The target is an ester cyclase from Actinomycetes. The site combines hydrophobic side chains from helices and neighbouring loops with a few charged ones, and the binder is a nanobody.

Target sequence: MIHQEHHMNKPIGRRAVVGGALASGTLALASAIPATAATGYSPKHIVKAFYESYHLRDLQTSWNRYIHADAVMHVPGFDRQSWLEMDSKIVAAFDDLAITVLDQLTEGDKVATRWVLGGHHTAHFLDIPPSGRYASFTATTVDRVKDHRIIDHWSDADFTAFLQQLAA

Starting nanobody: EVQLVESGGGVVQPGGSLRLSCAASGFTSEFTSDSWVRQAPGKGPEWVSSIFWDGVTTYYADSVKGRFTISRDNSKNTLYLQMNSLRPEDTALYYCARESLAVPPDSRKSSQGTLVTVSS

Predicted structure:
Amino acid sequence: MIHQEHHMNKPIGRRAVVGGALASGTLALASAIPATAATGYSPKHIVKAFYESYHLRDLQTSWNRYIHADAVMHVPGFDRQSWLEMDSKIVAAFDDLAITVLDQLTEGDKVATRWVLGGHHTAHFLDIPPSGRYASFTATTVDRVKDHRIIDHWSDADFTAFLQQLAA
Amino acid sequence: EVQLVESGGGVVQPGGSLRLSCAASGFTSEFTSDSWVRQAPGKGPEWVSSIFWDGVTTYYADSVKGRFTISRDNSKNTLYLQMNSLRPEDTALYYCARESLAVPPDSRKSSQGTLVTVSS
């Protein structure tokens, strides 16, 4: 049978939850494309979107969206959970925290990213009372993407310089 | 598990000096923040000083800056507080704390404290 079947029951929201009343779930889309599909699937885009999501200050949501459940953080002494907890302490202690992506290079499923994290120290961080100072650090990361999520993470960051700015 | 044991408290006259020690056992010294905290009678805890795992990055409360020096010796896994020019208002229970950023996630531990009394 070659004849087409009626596909009037093509569910718009089956693959993704389209947040909010903005769903534009009408006929404009060929289907209810998930938010990640609508913005593209390239490894570069996914990694940039992850780092830029830090300004939203909801890392559990950002990590659930962009970090694979089986992700490996290739930094000695850390795993997925302890890395999330470290970044959550930073988000909690610094106002107007943002990560700005400075540069990206891609080969296959790996993305090299240069970025800067910065914010104002407005709450206790590792017992250090709020200094009110702006502090920032630069990093270079390599992230491997699988299933539209980061599954491997390598980083080199100038975190010592960040800490020293809180003391000045 | 991290265990912290402090020593060096006692009674001293104003203007005197004491050196507190805090021996850590358990986790490595990597990715840790060590602090001294004091609690005067009838008051809440007051942060005194902190030092990071590099052994160099240090922080002081304004009330102790220039009189107290925090240090750590990673080979002995030991934290120190050198207290000079002591004042009666420095009288408190002093304890040390360590917070680790590495695994395991629930990482902050405190010692029980050593009493410092500064009186004439």
């Amino acid at each position: 049978m070659i004849h087409q079947e009626h596909h009037m029951n093509k569910p718009i929201g089956r693959r993704a939850v389209v947040g909010g009343a903005l769903a534009s779930g009408t006929l404009a889309l060929a289907s209810a494309i998930p938010a990640t599909a609508a913005t593209g699937y390239s490894p570069k885009h996914i990694v940039k979107a992850f780092y830029e999501s830090y300004h939203l200050r909801d890392l559990q949501t950002s990590w659930n969206r962009y970090i694979h459940a089986d992700a490996v953080m290739h930094v000695p002494g850390f795993d997925r959970q302890s890395w999330l907890e470290m970044d959550s302490k930073i988000v909690a202690a610094f106002d107007d925290l943002a990560i700005t992506v400075l540069d990206q290079l891609t080969e296959g499923d790996k993305v090299a990213t240069r970025w800067v994290l910065g914010g104002h120290h407005t709450a206790h961080f590792l017992d250090i009372p709020p200094s009110g100072r702006y502090a920032s650090f630069t990093a270079t990361t390599v992230d491997r993407v699988k299933d539209h999520r980061i599954i491997d993470h390598w980083s080199d960051a100038d975190f010592t310089a960040f800490l020293q700015q809180l003391a000045a | 598990e991290v265990q912290l044991v402090e020593s060096g408290g006692g009674v001293v006259q104003p203007g005197g000096s004491l050196r507190l020690s805090c021996a850590a056992s358990g986790f490595t010294s990597e990715f840790t923040s060590d602090s001294w905290v004091r609690q005067a009678p009838g008051k809440g805890p007051e942060w005194v000083s902190s030092i990071f795992w590099d052994g160099v990055t240090t922080y002081y409360a304004d009330s102790v800056k220039g009189r107290f020096t925090i240090s750590r010796d990673n080979s002995k896994n030991t934290l120190y507080l050198q207290m000079n020019s002591l004042r009666p208002e420095d009288t408190a229970l002093y304890y040390c704390a360590r917070e680790s950023l590495a695994v395991p996630p629930d990482s902050r531990k405190s010692s029980q404290g050593t009493l410092v009394t500064v009186s004439s």

Numbering runs sequentially along each chain, not by an antibody scheme. Every structure and outcome here comes from computation, not from a bench measurement. Each variant is built on the current lead, initially the starting nanobody, and compared with it.

G55D puts a charge on a binder position that has no stable contact with the target. The predicted consequence for binding is a loss. Asp55 finds no partner either, and binder Thr57 loses touch with target Gln164, so the loop may depend on glycine's flexibility.

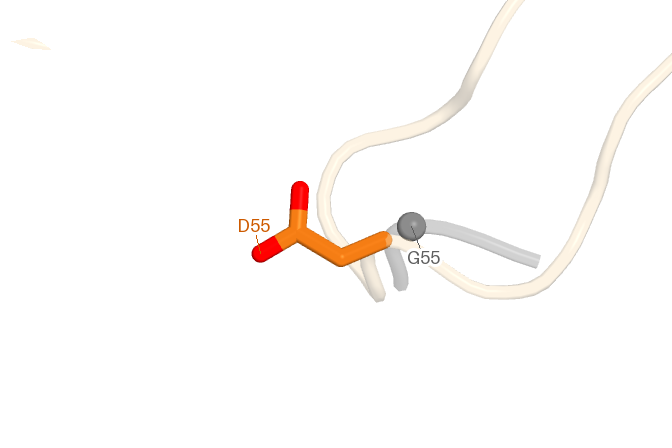
G55D, with the old side chain gray and the new one orange; target residues, blue in close-ups, are too distant to appear. Each close-up shows one of several predicted models, with close polar atoms joined by dashes; a bond that most other predictions lack is treated as absent in the text.

S33W enlarges a serine that rests against target Leu126 and hydrogen-bonds to its backbone. With this change, the modelled interaction is badly undermined. No reliable binding arrangement emerges, probably because an indole cannot fit so close to the target loop.

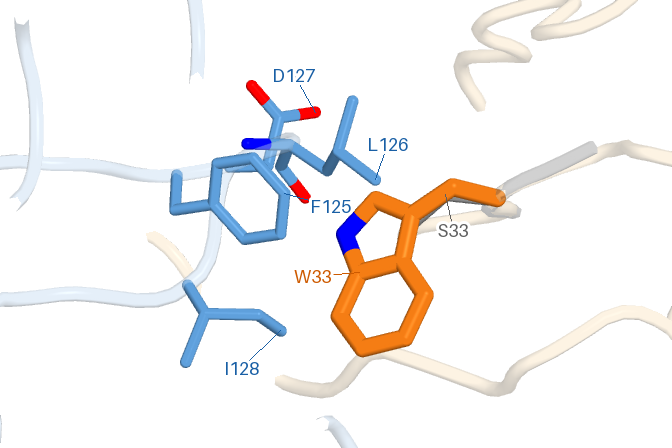
S33W overlaid on the lead's pose, with target Phe125, Leu126, Asp127 and Ile128.

S50L changes a serine that only grazes target Leu126, Asp127 and Ile128. What follows is a severe impairment of predicted binding. The nanobody cannot be placed with confidence, which suggests that light contact does not mean spare room.

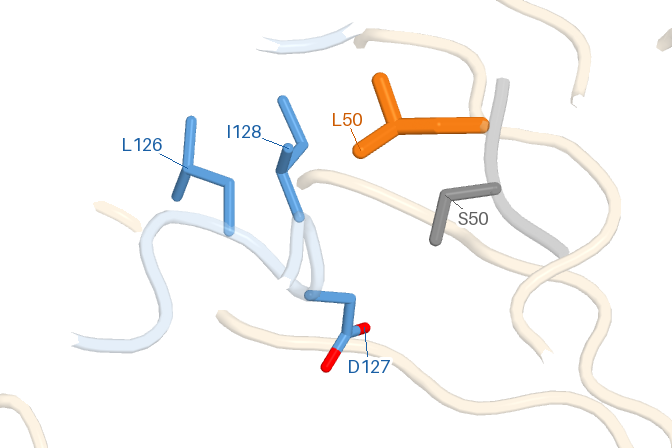
S50L beside target Leu126, Asp127 and Ile128.

R108F swaps the arginine that forms a salt bridge with target Asp127 for an aromatic residue. The computed result is a large loss. The complex is left uncertain, plausibly because phenylalanine cannot balance the aspartate's charge.

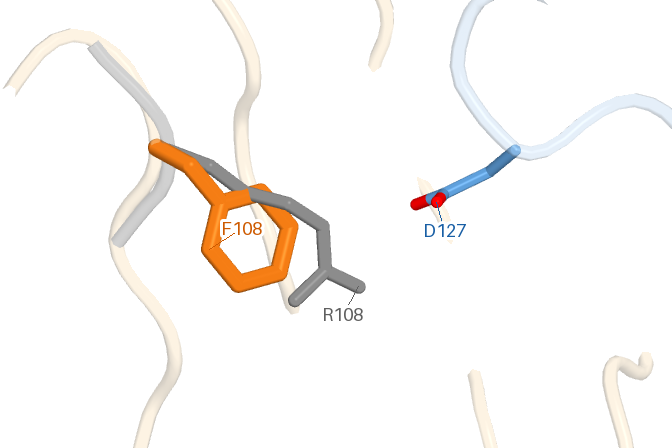
R108F overlaid on the lead's pose, with target Asp127.

S107Y replaces a serine that brushes target Lys89. The predicted interaction is greatly weakened. There is no dependable structure to explain why, though the ring may crowd the interface or reshape the binder's CDR3 loop.

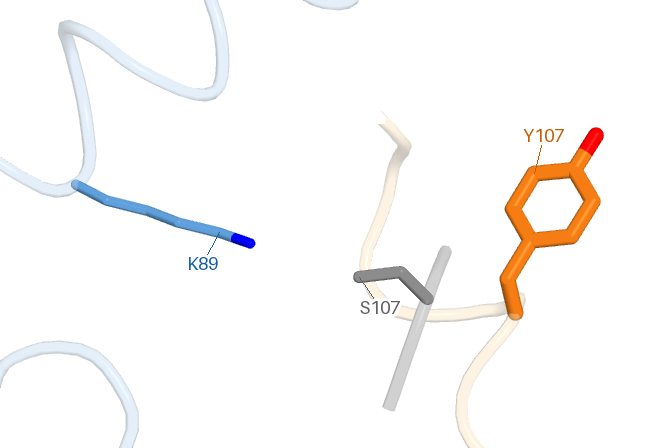
S107Y overlaid on the lead's pose, with target Lys89.

S50N puts a polar amide in place of the serine skimming target Leu126 through Ile128. Expected binding falls sharply, with no settled placement. Since leucine and asparagine both fare badly, size is a likelier problem than polarity.

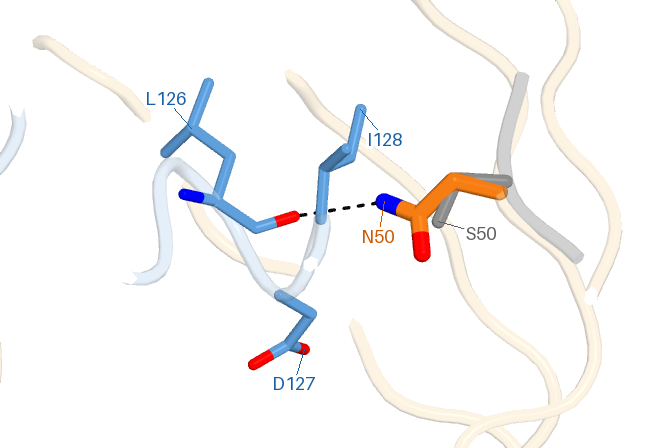
S50N beside target Leu126, Asp127 and Ile128.

S33G removes the side chain that touches target Leu126 and bonds to its backbone. For complex formation, the prediction is a heavy loss, without a trustworthy pose. Taken with S33W, this suggests that the position needs a side chain, but a small one.

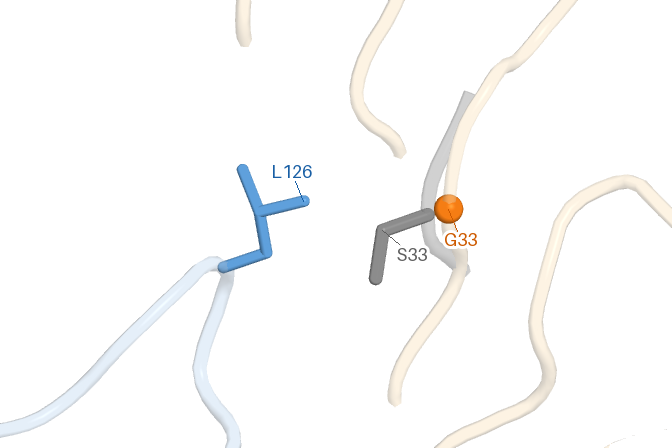
S33G overlaid on the lead's pose, with target Leu126.

F31Y adds a hydroxyl to the binder ring lying against target Phe78. The modelled interaction is essentially undisturbed. Tyrosine keeps that contact and its hydroxyl apparently adds nothing, so the lead retains Phe31.

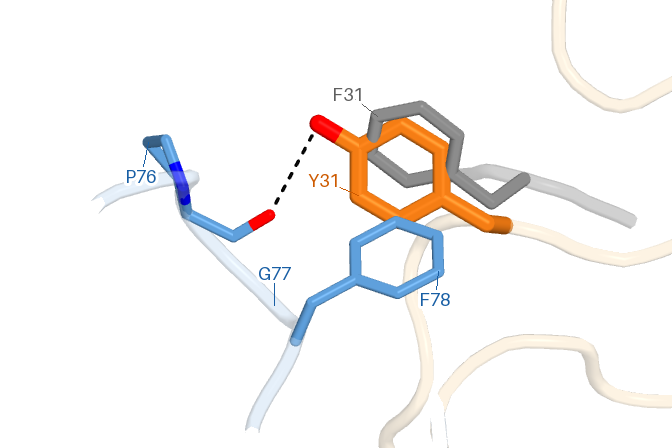
F31Y beside target Pro76, Gly77 and Phe78.

V103L lengthens a CDR3 residue with no consistent target contact. Predicted binding is enhanced, and this becomes the current lead. The Leu103 backbone hydrogen-bonds to target Lys89, while binder Pro104 meets target Glu85. Neither contact uses the new side chain, so leucine probably helps by repositioning the loop.

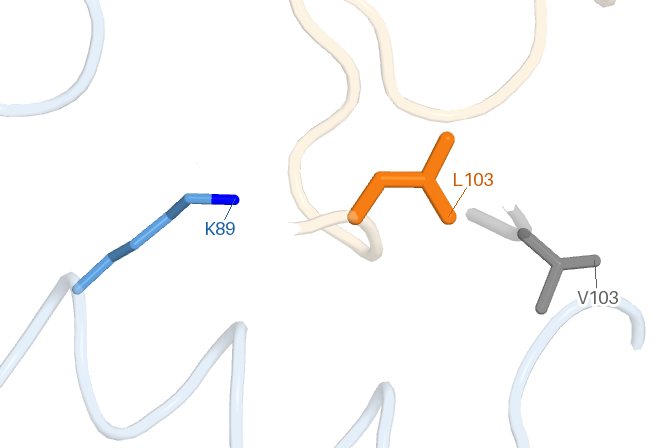
V103L, with the old binder overlaid on the new pose, near target Lys89.

L103W puts a bulky ring on the residue whose backbone now bonds to target Lys89. The computed consequence is a large loss. No convincing complex forms, and the likely reading is that leucine fits this loop arrangement while tryptophan is too big.

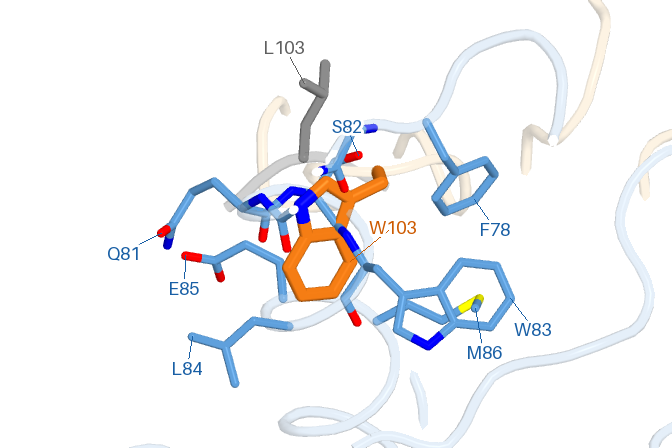
L103W overlaid on the lead's pose, with target residues Phe78 through Met86.

L101M alters a leucine that nestles among target Met86, Phe125, Leu126 and Phe159, with its backbone bonded to target Lys89. The predicted interaction is reinforced, and the change joins V103L in the lead. Met101 keeps those contacts and adds a backbone-to-backbone hydrogen bond with target Met86, although binder Glu99 loses its salt bridge to Lys89. The flexible, unbranched side chain may let the loop settle better into this hydrophobic patch.

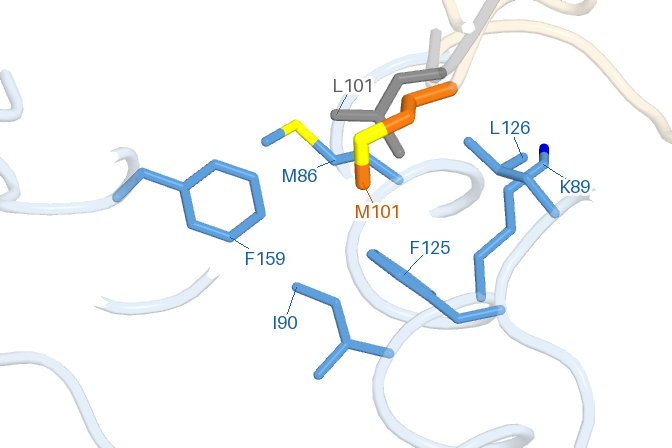
L101M among target Met86, Lys89, Ile90, Phe125, Leu126 and Phe159.

M101Q gives the residue in that same patch an amide side chain of similar length. What follows is a steep drop in expected binding. The pose becomes unreliable, presumably because burying a polar group among nonpolar ones is costly.

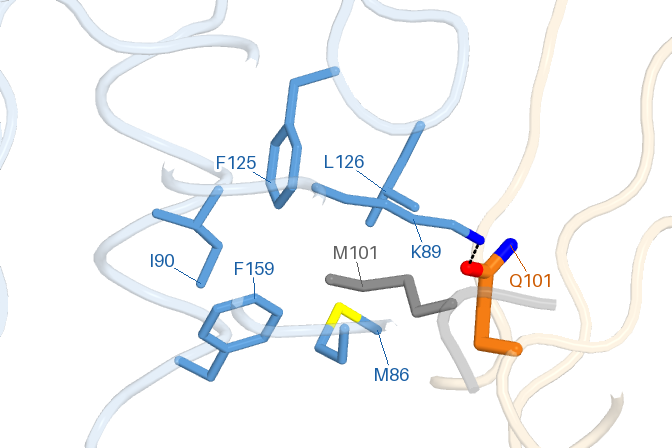
M101Q among target Met86, Lys89, Ile90, Phe125, Leu126 and Phe159.

F31V trades the ring against target Phe78 for a small branched group. It makes no real difference to predicted binding and is not kept. Valine still reaches Phe78, though binder Met101 loses its backbone bond to target Met86. An aromatic ring seems optional here.

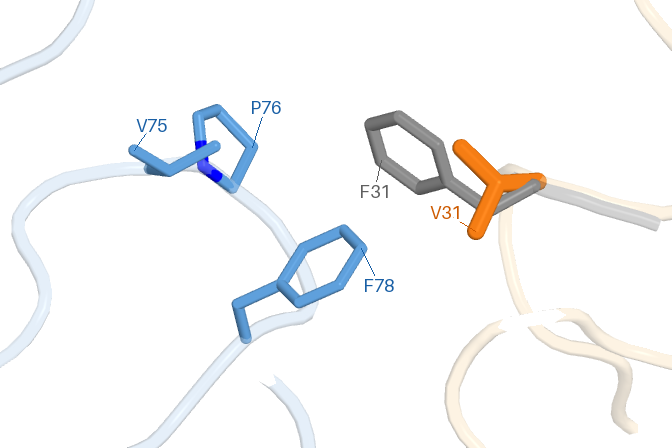
F31V beside target Val75, Pro76 and Phe78.

T57S removes a methyl group from a threonine touching target Leu163 and Gln164. The modelled interaction is strengthened, and the change is carried forward. Ser57 keeps only the Leu163 contact and binder Trp53 loses its own with Leu163, but binder Asp54 gains a hydrogen bond to target Thr160. The smaller residue may let CDR2 shift along this helix.

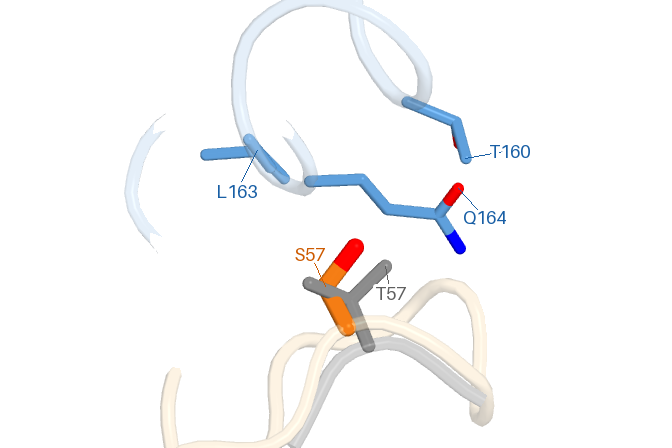
T57S beside target Thr160, Leu163 and Gln164.

Y59F takes the hydroxyl off a tyrosine that bonds to the backbone of target Leu163 and lies against target Ile128, Leu166 and Ala167. There is little net effect on computed binding, so Tyr59 stays. The hydrogen bond goes, but the ring contacts survive and binder Trp47 picks up Ile128, which may compensate.

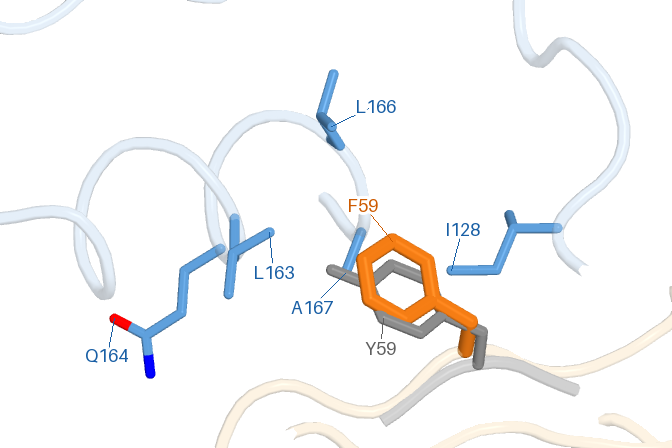
Y59F among target Ile128, Leu163, Gln164, Leu166 and Ala167.

P105D replaces a proline in glancing contact with target Glu85. The prediction for binding is about the same, and the lead is unchanged. Asp105 forms a salt bridge with target Lys89, and binder Met101 reaches target Ile90. Perhaps the cost of stripping water from the charges cancels the benefit.

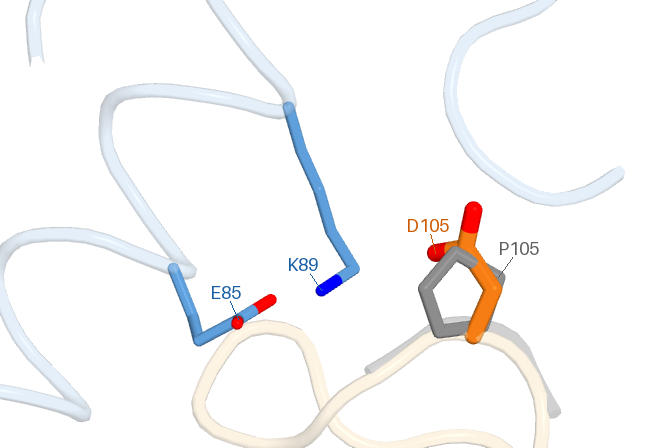
P105D near target Glu85 and Lys89.

S35R brings a positive charge to the position where serine touches and hydrogen-bonds to target Asp127. The predicted interaction is severely undermined, even though Arg35 forms a salt bridge with that aspartate. Target Phe159 now contacts binder Phe31 and no longer Met101, suggesting that making room for arginine disturbs the hydrophobic packing.

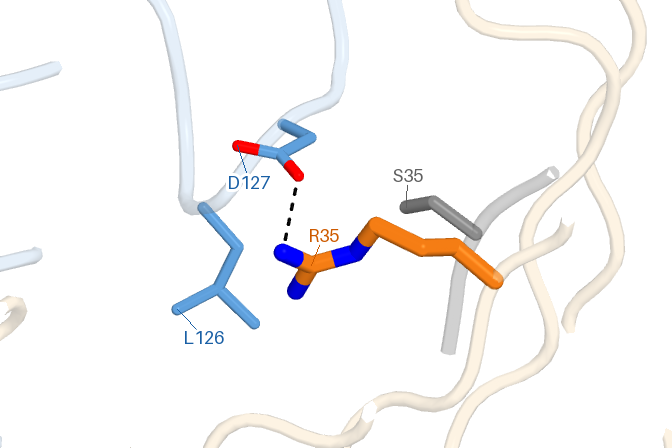
S35R beside target Leu126 and Asp127.

R108F is tried again on the current lead, where Arg108 still pairs with target Asp127. Expected binding is greatly impaired, and the placement is again uncertain. The gains elsewhere apparently cannot replace this charge pair.

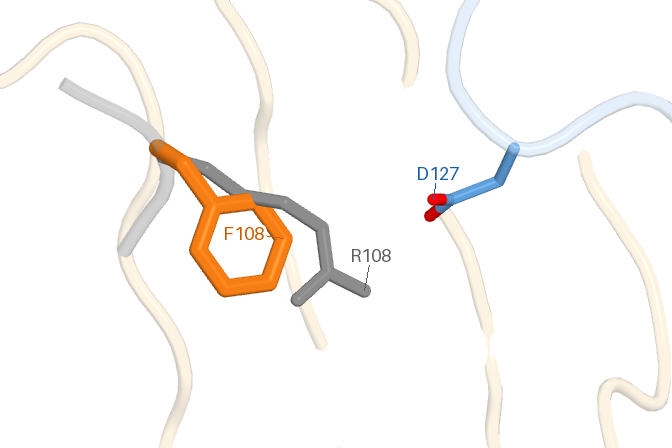
R108F overlaid on the current lead's pose, with target Asp127.

The best design carries L101M, V103L and T57S. It is predicted to bind far better than the starting nanobody, with a confidently modelled interface.

Final sequence: EVQLVESGGGVVQPGGSLRLSCAASGFTSEFTSDSWVRQAPGKGPEWVSSIFWDGVSTYYADSVKGRFTISRDNSKNTLYLQMNSLRPEDTALYYCARESMALPPDSRKSSQGTLVTVSS

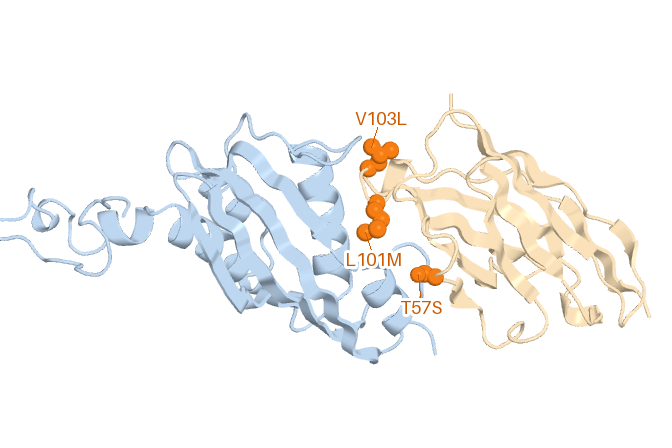
The whole final complex, with the target pale blue, the binder pale orange and side chains that differ from the start as orange spheres.

For this target, the predictions favor a close polar fit around its Leu126 and Asp127. Keep the binder's small serines at 33, 35 and 50, and supply the positive charge from Arg108. Around that, they favor hydrophobic cover: binder Trp47, Phe52, Trp53 and a ring at 59 lie across this target loop and the helix bearing Phe159 and Leu163, although only 59 is varied here. At binder position 101, methionine suits the target patch around Met86 and Phe125 best of the residues tried. Leucine at 103 and serine at 57 seem to help by positioning binder loops for hydrogen bonds to target Lys89 and Thr160, while position 31 accepts phenylalanine, tyrosine or valine against target Phe78.

On the binder, the predictions argue against extra bulk at 33, 35, 50 and 107, tryptophan at 103, glycine at 33, aspartate at 55, a polar amide at 101, and giving up Arg108. A new salt bridge is not enough by itself to improve predicted binding, so check what it does to the surrounding fit.